# Shaping a nanobody against a wallaby galectin

Our target is galectin-1-like isoform X1 from Notamacropus eugenii.

Target sequence: MGDPVGLVLGADSGDSRAEIHLKGLSLQSGAHIKIKGFIRADAKMFKVNLGKDEFNIGMQFSPHFNYFNAQNTVVYNSKIEGLLSKEEKETNFPFEDLHTIEVDFGFEEKQFTVRMQNSYEFMFPNRLELQKIDFMSVYGDFYVRRVDFM

Starting nanobody, numbered sequentially rather than by an antibody scheme: QVQLQESGGGLVQAGGSLRLSCAASGQTSSTKAYGWFRQAPGKEREFVALIIVALNATYYADSVQGRFTISRDNAETTVYLQMNSLKPEDTAVYYCAASVTQVSVFEENYDYWGQGTQVTVSS

Here is the predicted structure of the unmutated complex.
């Protein structure tokens, strides 16, 4: 991947798209994905998936505002052949509804990094030992405005 | 300058398939995205699908996700839209578009347009 590539999904003054699925990304180790978006009023949760395809997710990043038995907790997991694995939870929660946020996802040989707007960084192991990221999806109470690939 | 020419439109029964082609010529090396848009009678033109040239990555409107596939040939001079499981609601003039500035789902960010090809899906 040479120069940064950005995909515009939302207008400055309008609605953003509700859910996105990107395929064919072929992102190599050392790549970064920045997602800029707006958290809806009364948000319950949103999810960012990075992996091979929808059944094989290297990292599922999910802020839970008030979802199931978790409040203000970021839940990380992986998915192997459609089955979720062991959750890792993080209580550093720099997200608030009705705000625009930016999250930077790094893909490395042995791990994913998640750098949040407050400069806090979480590391999640590359459990599937993925050599590249081909697939990204985002859904939930989050309107994606822009995705940048670096 | 980029020139775009669509082909492959026609009449098909619901549940059927069509493959649209968009031949790109001219100074295509600066193109960042190719997109398909469509306009049904009396409606605004809407986004259907795009392909990001640098990544060869694809994105689809919700209404066509899982049924339509955008792709490019090996020479990267022709963009395709494979349309499966067609519904009467897919009836529209389909336009191929190219952007040299930024990749976007918004039609105002596309610099070059084809003339359109009619797709009619009968029940």
């Amino acid at each position: 991947m040479g120069d940064p590539v950005g995909l515009v999904l939302g207008a400055d003054s309008g609605d953003s798209r509700a859910e996105i699925h990107l395929k064919g990304l072929s992102l190599q180790s050392g790549a970064h994905i920045k997602i800029k978006g707006f958290i809806r009023a009364d948000a319950k949760m949103f999810k960012v998936n990075l992996g091979k395809d929808e059944f094989n997710i290297g990292m599922q990043f999910s802020p839970h505002f008030n979802y199931f038995n978790a409040q203000n907790t970021v839940v990380y997991n992986s998915k192997i052949e459609g089955l979720l694995s062991k959750e890792e939870k993080e209580t550093n929660f720099p997200f608030e509804d009705l705000h625009t946020i930016e999250v930077d996802f790094g893909f490395e040989e042995k791990q994913f990094t998640v750098r949040m707007q407050n400069s806090y960084e979480f590391m999640f192991p590359n459990r599937l030992e993925l050599q590249k990221i081909d697939f990204m999806s985002v859904y939930g109470d989050f309107y994606v405005r822009r995705v940048d690939f670096m | 300058q980029v020139q775009l020419q669509e082909s492959g439109g026609g009449l098909v029964q619901a549940g059927g398939s069509l493959r649209l082609s968009c031949a790109a010529s001219g100074q295509t090396s600066s193109t960042k995205a190719y997109g398909w848009f469509r306009q049904a009678p009396g409606k605004e033109r809407e986004f259907v699908a795009l392909i990001i040239v640098a990544l060869n990555a694809t994105y689809y409107a919700d209404s066509v996700q899982g049924r339509f596939t955008i792709s490019r040939d090996n020479a990267e001079t022709t963009v395709y839209l494979q349309m499966n499981s067609l519904k009467p609601e897919d009836t529209a003039v389909y336009y191929c578009a190219a952007s040299v500035t930024q990749v976007s789902v918004f039609e105002e960010n596309y610099d070059y347009w084809g003339q359109g090809t009619q797709v009619t899906v009968s029940s």

Every structure and effect here comes from comparing computed predictions, and nothing is measured.

## 1. V103T and S104R

I'd call V103T with S104R a heavy loser for predicted binding. In our template, the best design so far, Val103 of CDR3 rests on the target's Leu7 and makes a backbone hydrogen bond with Val8, while Ser104 only grazes both. The variant cannot be placed reliably on the target. Polar side chains may suit this greasy strand poorly, but we can't tell which change is responsible.

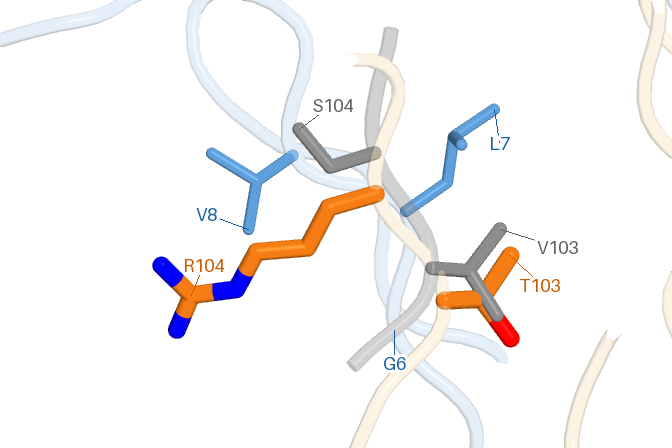
V103T and S104R beside Gly6, Leu7 and Val8, with old side chains in gray, new ones in orange and target residues in blue. The close-ups each come from a single predicted structure, whose polar contacts are dashed; the text follows the consensus of the predictions, so the two can differ.

## 2. L55E

The predicted change in binding for L55E is a large decrease. Leu55, in CDR2, lies against the target's Met1 and Phe149, and with glutamate there the model finds no convincing complex. My inference is that a charged carboxylate is a poor partner for these hydrophobic neighbors.

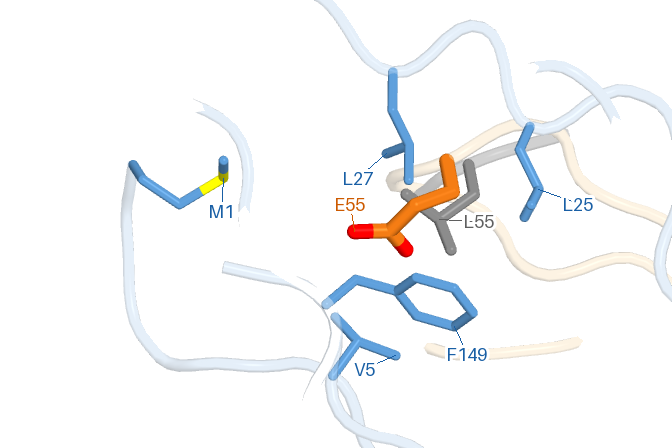
L55E with the target's Met1, Val5, Leu25, Leu27 and Phe149.

## 3. I52Y

The model says I52Y greatly weakens the interface. Ile52, also in CDR2, just brushes the target's Val5 and Leu7, and the tyrosine variant has no dependable placement. A light contact need not mean spare room, and the ring may simply be too large.

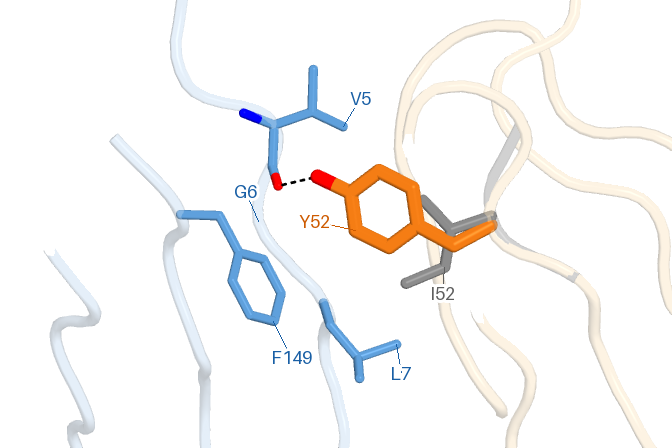
I52Y with the target's Val5, Gly6, Leu7 and Phe149.

## 4. V103P

With V103P, predicted engagement of the target improves over the template. Proline keeps valine's contact with the target's Leu7 and the backbone hydrogen bond with Val8, and it also reaches Gly6. Elsewhere on the binder, Ile52 settles onto Leu7, while Gln102 meets Val8 and hydrogen-bonds to Arg146.

Proline restricts the backbone, so it plausibly holds CDR3 in a shape that fits this strand. This variant becomes the template.

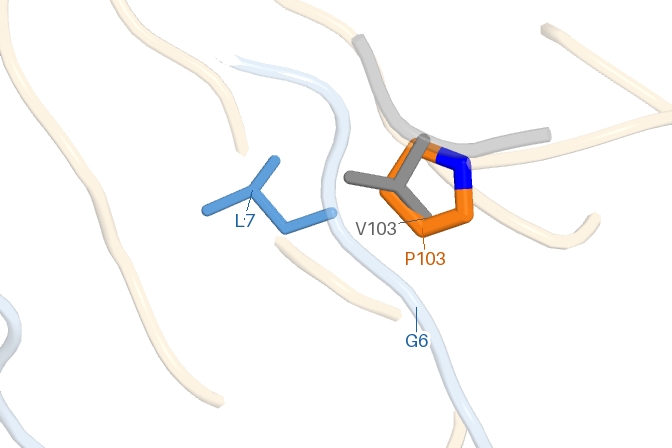
V103P with the target's Gly6 and Leu7.

## 5. P103Y

Seemingly, the P103Y variant's predicted affinity is far lower than the template's. Proline fits against the target's Gly6 and Leu7 while its backbone bonds to Val8, but tyrosine leaves no trustworthy complex to inspect. It probably both loosens the loop and crowds a spot where the two backbones run close together.

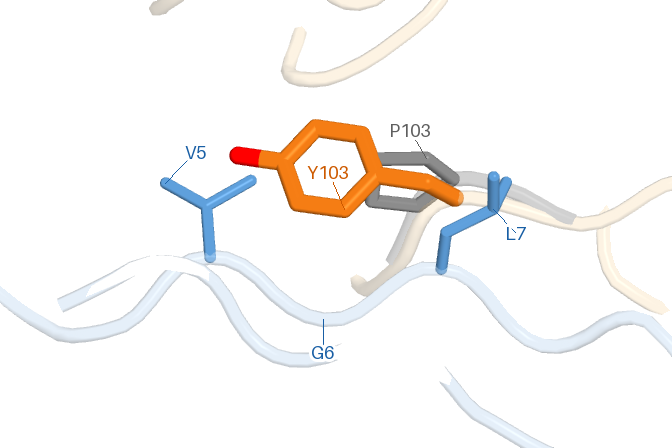
P103Y with the target's Val5, Gly6 and Leu7.

## 6. Y59L and S104D

Y59L with S104D is expected to lower affinity sharply. Tyr59, in CDR2, spreads across the target's Leu9, Arg17, Ile20, His21 and Leu22, with a hydrogen bond to Arg17. Leucine retains only Leu22. Meanwhile Asp104 presses against the target's Val8, which serine merely skimmed.

The cost could come from leucine's fit, from a charge beside a hydrophobic side chain, or from both.

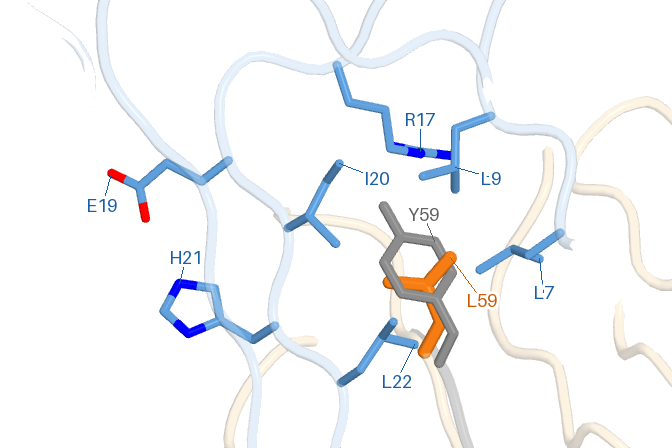
Y59L with the target's Leu9, Arg17, Ile20, His21 and Leu22.

## 7. N56G

I'd call N56G neutral for predicted binding. Asn56 in CDR2 makes only glancing contact with the target's Gly24, and glycine does the same. The side chain appears to contribute little, and the template keeps its asparagine for now.

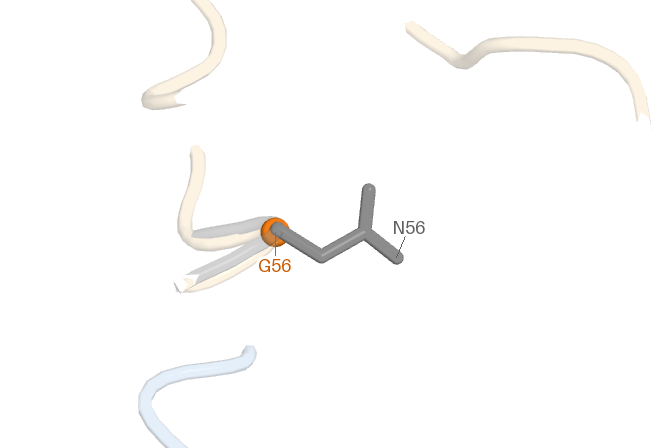
N56G, with no target residue near enough to draw.

## 8. L55Y

For L55Y, the computed change in binding is a steep drop. In the current template, Leu55 sits against the target's Val5 and Phe149. Tyrosine keeps both partners, and the binder's Pro103 even picks up Val5. The contacts don't explain the loss, though a broad, flat ring may fit this patch less comfortably than leucine.

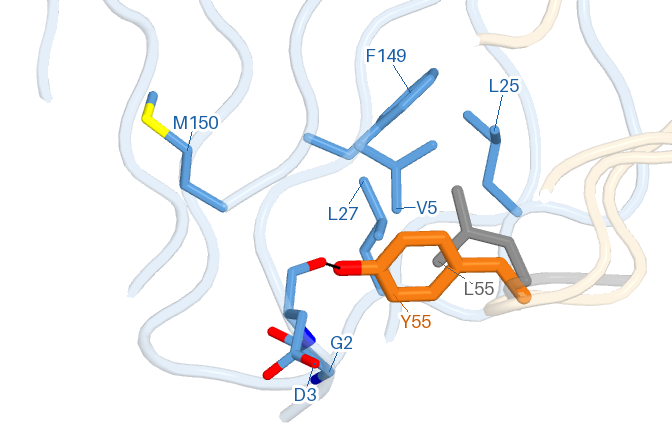
L55Y with target residues including Val5, Leu25, Leu27 and Phe149.

## 9. Y59T

The model says Y59T strengthens the interface. Threonine gives up most of tyrosine's reach, including the hydrogen bond to the target's Arg17, but it stays on Leu22 and forms a hydrogen bond to the backbone of His21. The binder's Phe106 gains contact with Ala11, while its Asp62 loses a salt bridge to Arg17.

One well-placed hydrogen bond to a strand may be worth more here than broad coverage. Leucine's side chain can't make that bond, and losing tyrosine is evidently not enough to explain step 6. We carry Y59T forward.

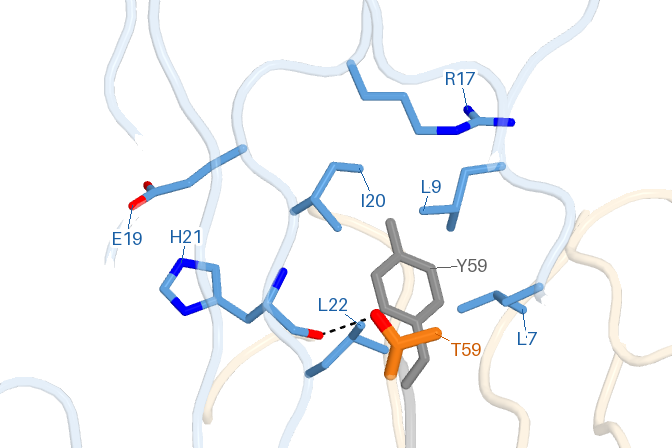
Y59T with the target's Leu9, Arg17, Ile20, His21 and Leu22.

## 10. L55V and A57F

With L55V and A57F together, modelled engagement falls far below the template's. Valine lets go of the target's Val5 and Phe149 and touches Met1 instead. Ala57, also in CDR2, meets only Leu25, whereas phenylalanine extends to Met1, Gly24, Leu27 and Phe149 as well. The binder's Ile52 gains Val5.

So more contact need not mean a better design. The ring may intrude on space that leucine fills well, although this step can't separate the two changes.

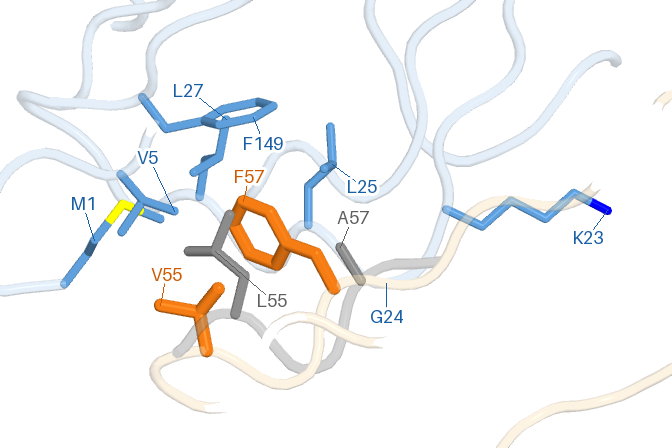
L55V and A57F with the target's Met1, Val5, Gly24, Leu25, Leu27 and Phe149.

## 11. N56G and S99A

With N56G and S99A, predicted affinity seems about the same as the template's. Position 56 skims the target's Lys23 and Gly24 as either asparagine or glycine. Position 99, in CDR3, has no lasting contact as either serine or alanine. Both look peripheral, and neither change is kept from this step.

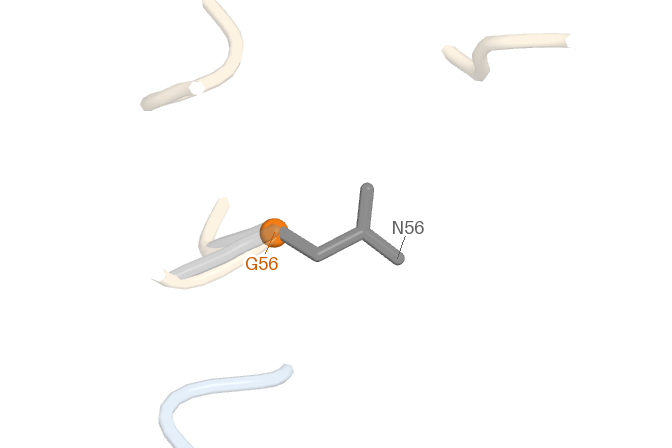
N56G, shown without target residues because none lies close enough.

## 12. N56G and N109D

N56G with N109D is expected to raise affinity. Gly56 still brushes the target's Gly24 but no longer Lys23, and position 109 in CDR3 makes no steady contact before or after. The visible gain is elsewhere, as the binder's Ala54 comes to rest on Val5.

Direct contacts at the changed positions don't explain this. The earlier neutral results with N56G make Asp109 a tempting explanation, but it is never tested alone, so the credit stays with the pair. Both enter the template.

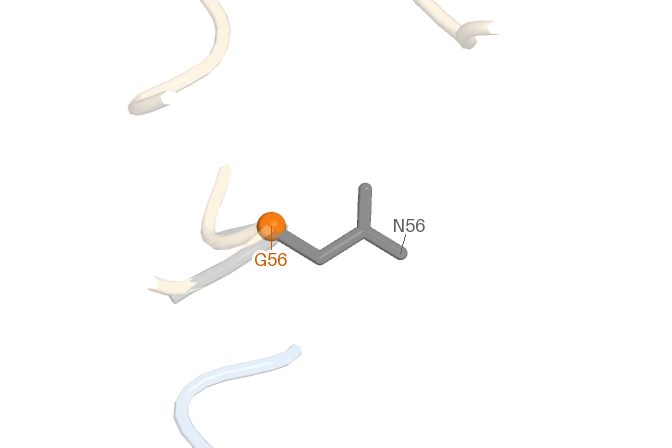
N56G, with no target residue within drawing range.

## 13. L50Q

I'd call L50Q a loser for predicted binding. Leu50 in CDR2 leans on the target's Leu7, and glutamine does too. The binder's Leu55 gains Met1, and its Asp62 trades a hydrogen bond with the backbone of Ala18 for a salt bridge with Arg17. A likely cost is placing a polar amide against a leucine, which offers it no side-chain hydrogen bond.

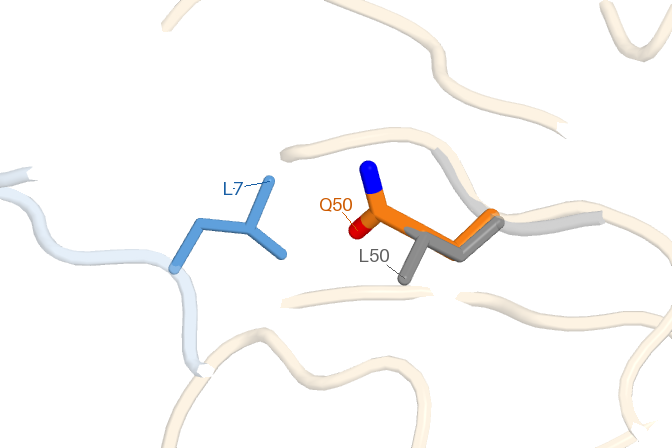
L50Q with the target's Leu7.

## 14. L55P

The predicted change in binding for L55P is a decrease. Proline abandons the target's Val5 and Phe149 and touches Leu25 instead. The binder also loses Ala54's contact with Val5 and Asp62's hydrogen bond to the Ala18 backbone. Proline is nonpolar, but it probably lacks leucine's reach and may reshape the loop.

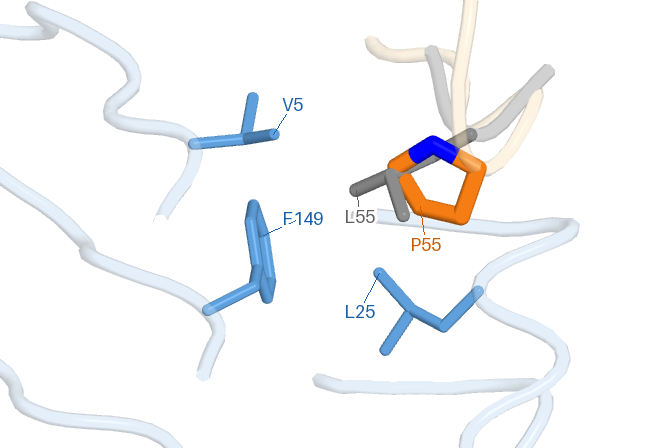
L55P with the target's Val5, Leu25 and Phe149.

## 15. A57S

The model says A57S weakens the interface severely. Serine keeps alanine's contact with the target's Leu25 and adds Gly24, so lost contacts can't be the reason. Perhaps the new hydroxyl is shielded from water without finding a hydrogen-bond partner, which can be costly even for one added atom.

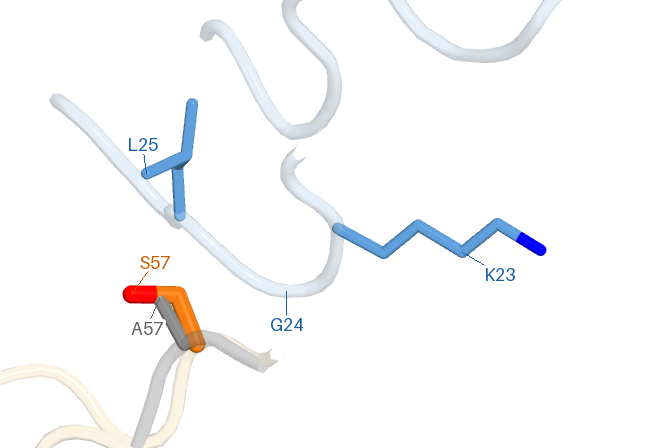
A57S with the target's Lys23, Gly24 and Leu25.

## 16. L55S

With L55S, computed engagement is greatly reduced relative to the template. Serine loses the target's Val5 and Phe149 and only grazes Gly24 and Leu25. The binder's Ala54 leaves Val5, and its Tyr60 loses a backbone hydrogen bond to Arg17.

Taken with glutamate, tyrosine and proline, this suggests that position 55 needs both leucine's hydrophobic character and its shape.

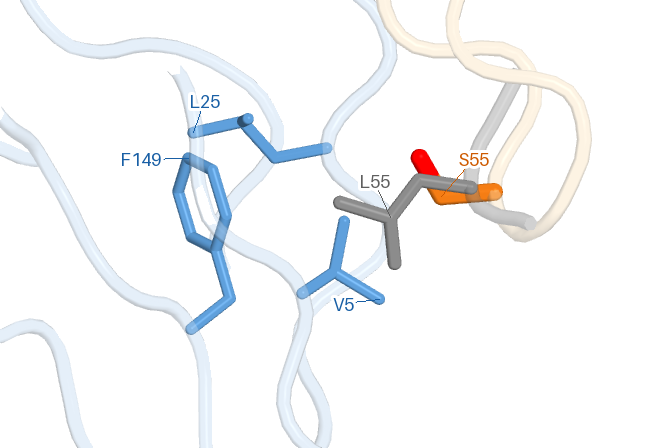
L55S with the target's Val5, Leu25 and Phe149.

## 17. P103V

The P103V variant, which restores the starting residue, appears to have lower predicted affinity than the template. Valine keeps the target's Leu7 and the backbone bond to Val8, but loses Gly6. The binder's Ile52, Ala54 and Gln102 also slip off Leu7, Val5 and Val8, respectively.

This largely mirrors step 4, and supports the idea that proline helps seat both loops.

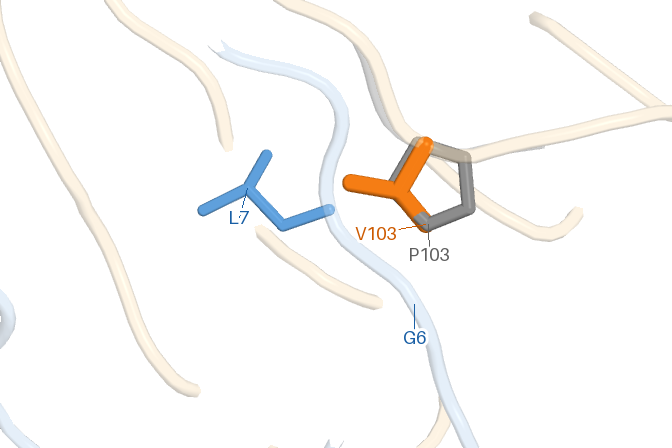
P103V with the target's Gly6 and Leu7.

## 18. A57M

A57M in the binder is expected to lower affinity by a wide margin. Methionine reaches beyond the target's Leu25 to Leu22, Gly24 and Phe149. But the binder's Ile52 loses Leu7, Ala54 loses Val5, and Asp62 loses its bond to the Ala18 backbone.

The longer side chain may wedge CDR2 away from its other partners. Together with serine, it suggests that this position needs to be both small and nonpolar.

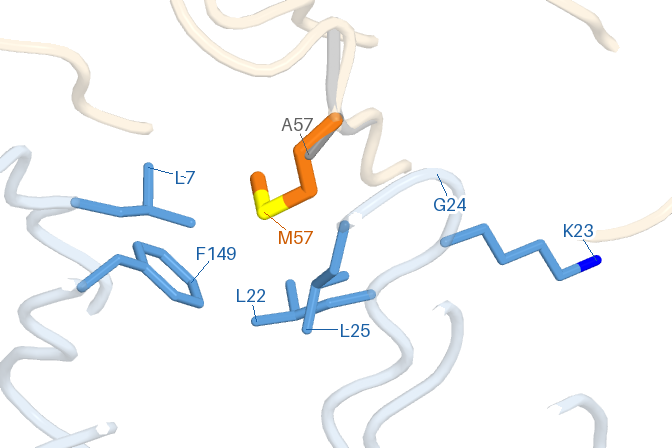
A57M with the target's Leu7, Leu22, Lys23, Gly24, Leu25 and Phe149.

## What the predictions favor

The best design is the template from step 12, carrying N56G, Y59T, V103P and N109D. Its modelled interface is confident, and it is predicted to bind far better than the starting nanobody.

Final sequence: QVQLQESGGGLVQAGGSLRLSCAASGQTSSTKAYGWFRQAPGKEREFVALIIVALGATTYADSVQGRFTISRDNAETTVYLQMNSLKPEDTAVYYCAASVTQPSVFEEDYDYWGQGTQVTVSS

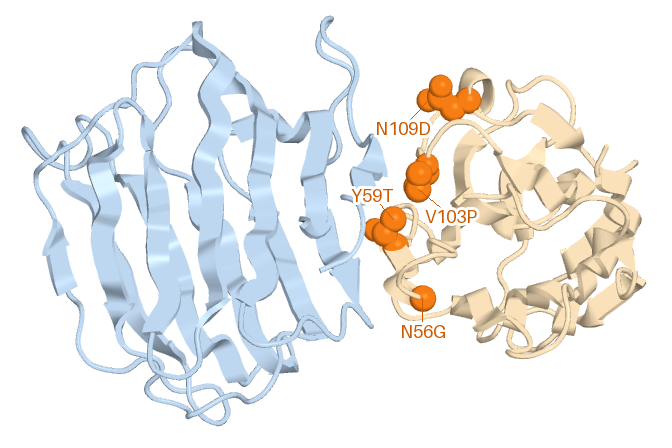
The final complex, with the target in pale blue, the binder in pale orange and side chains that differ from the start as orange spheres.

So what does this target want? The predictions favor backbone pairing along two strands, surrounded by closely fitted nonpolar side chains. In CDR3, Pro103 and Val105 hydrogen-bond to the backbone of the target's Val8, Phe106 covers Val8 through Ala11, and Gln102 bonds to Arg146. Compact, rigid proline is the best residue tried at 103.

In CDR2, Thr58 pairs with the backbone of the target's Lys23, and position 59 favors a small hydrogen-bonding threonine facing the His21 backbone. The framework's Tyr60, Asp62 and Gln65 extend that edge to the target's Arg17, Ala18 and His21. For hydrophobic packing, the predictions favor Leu50 and Ile52 against the target's Leu7, Leu55 against Val5 and Phe149, and little Ala57 against Leu25. Positions 56 and 99 look tolerant, and Gly56 with Asp109 helps for reasons that remain unclear.

They disfavor tyrosine at 52, 55 or 103, extra bulk at 57, and polar side chains at 50, 55 or 57. Charge at 104 is suspect, though it is only tested alongside other changes. Above all, they favor a side chain that fits its place over one that merely touches more of the target.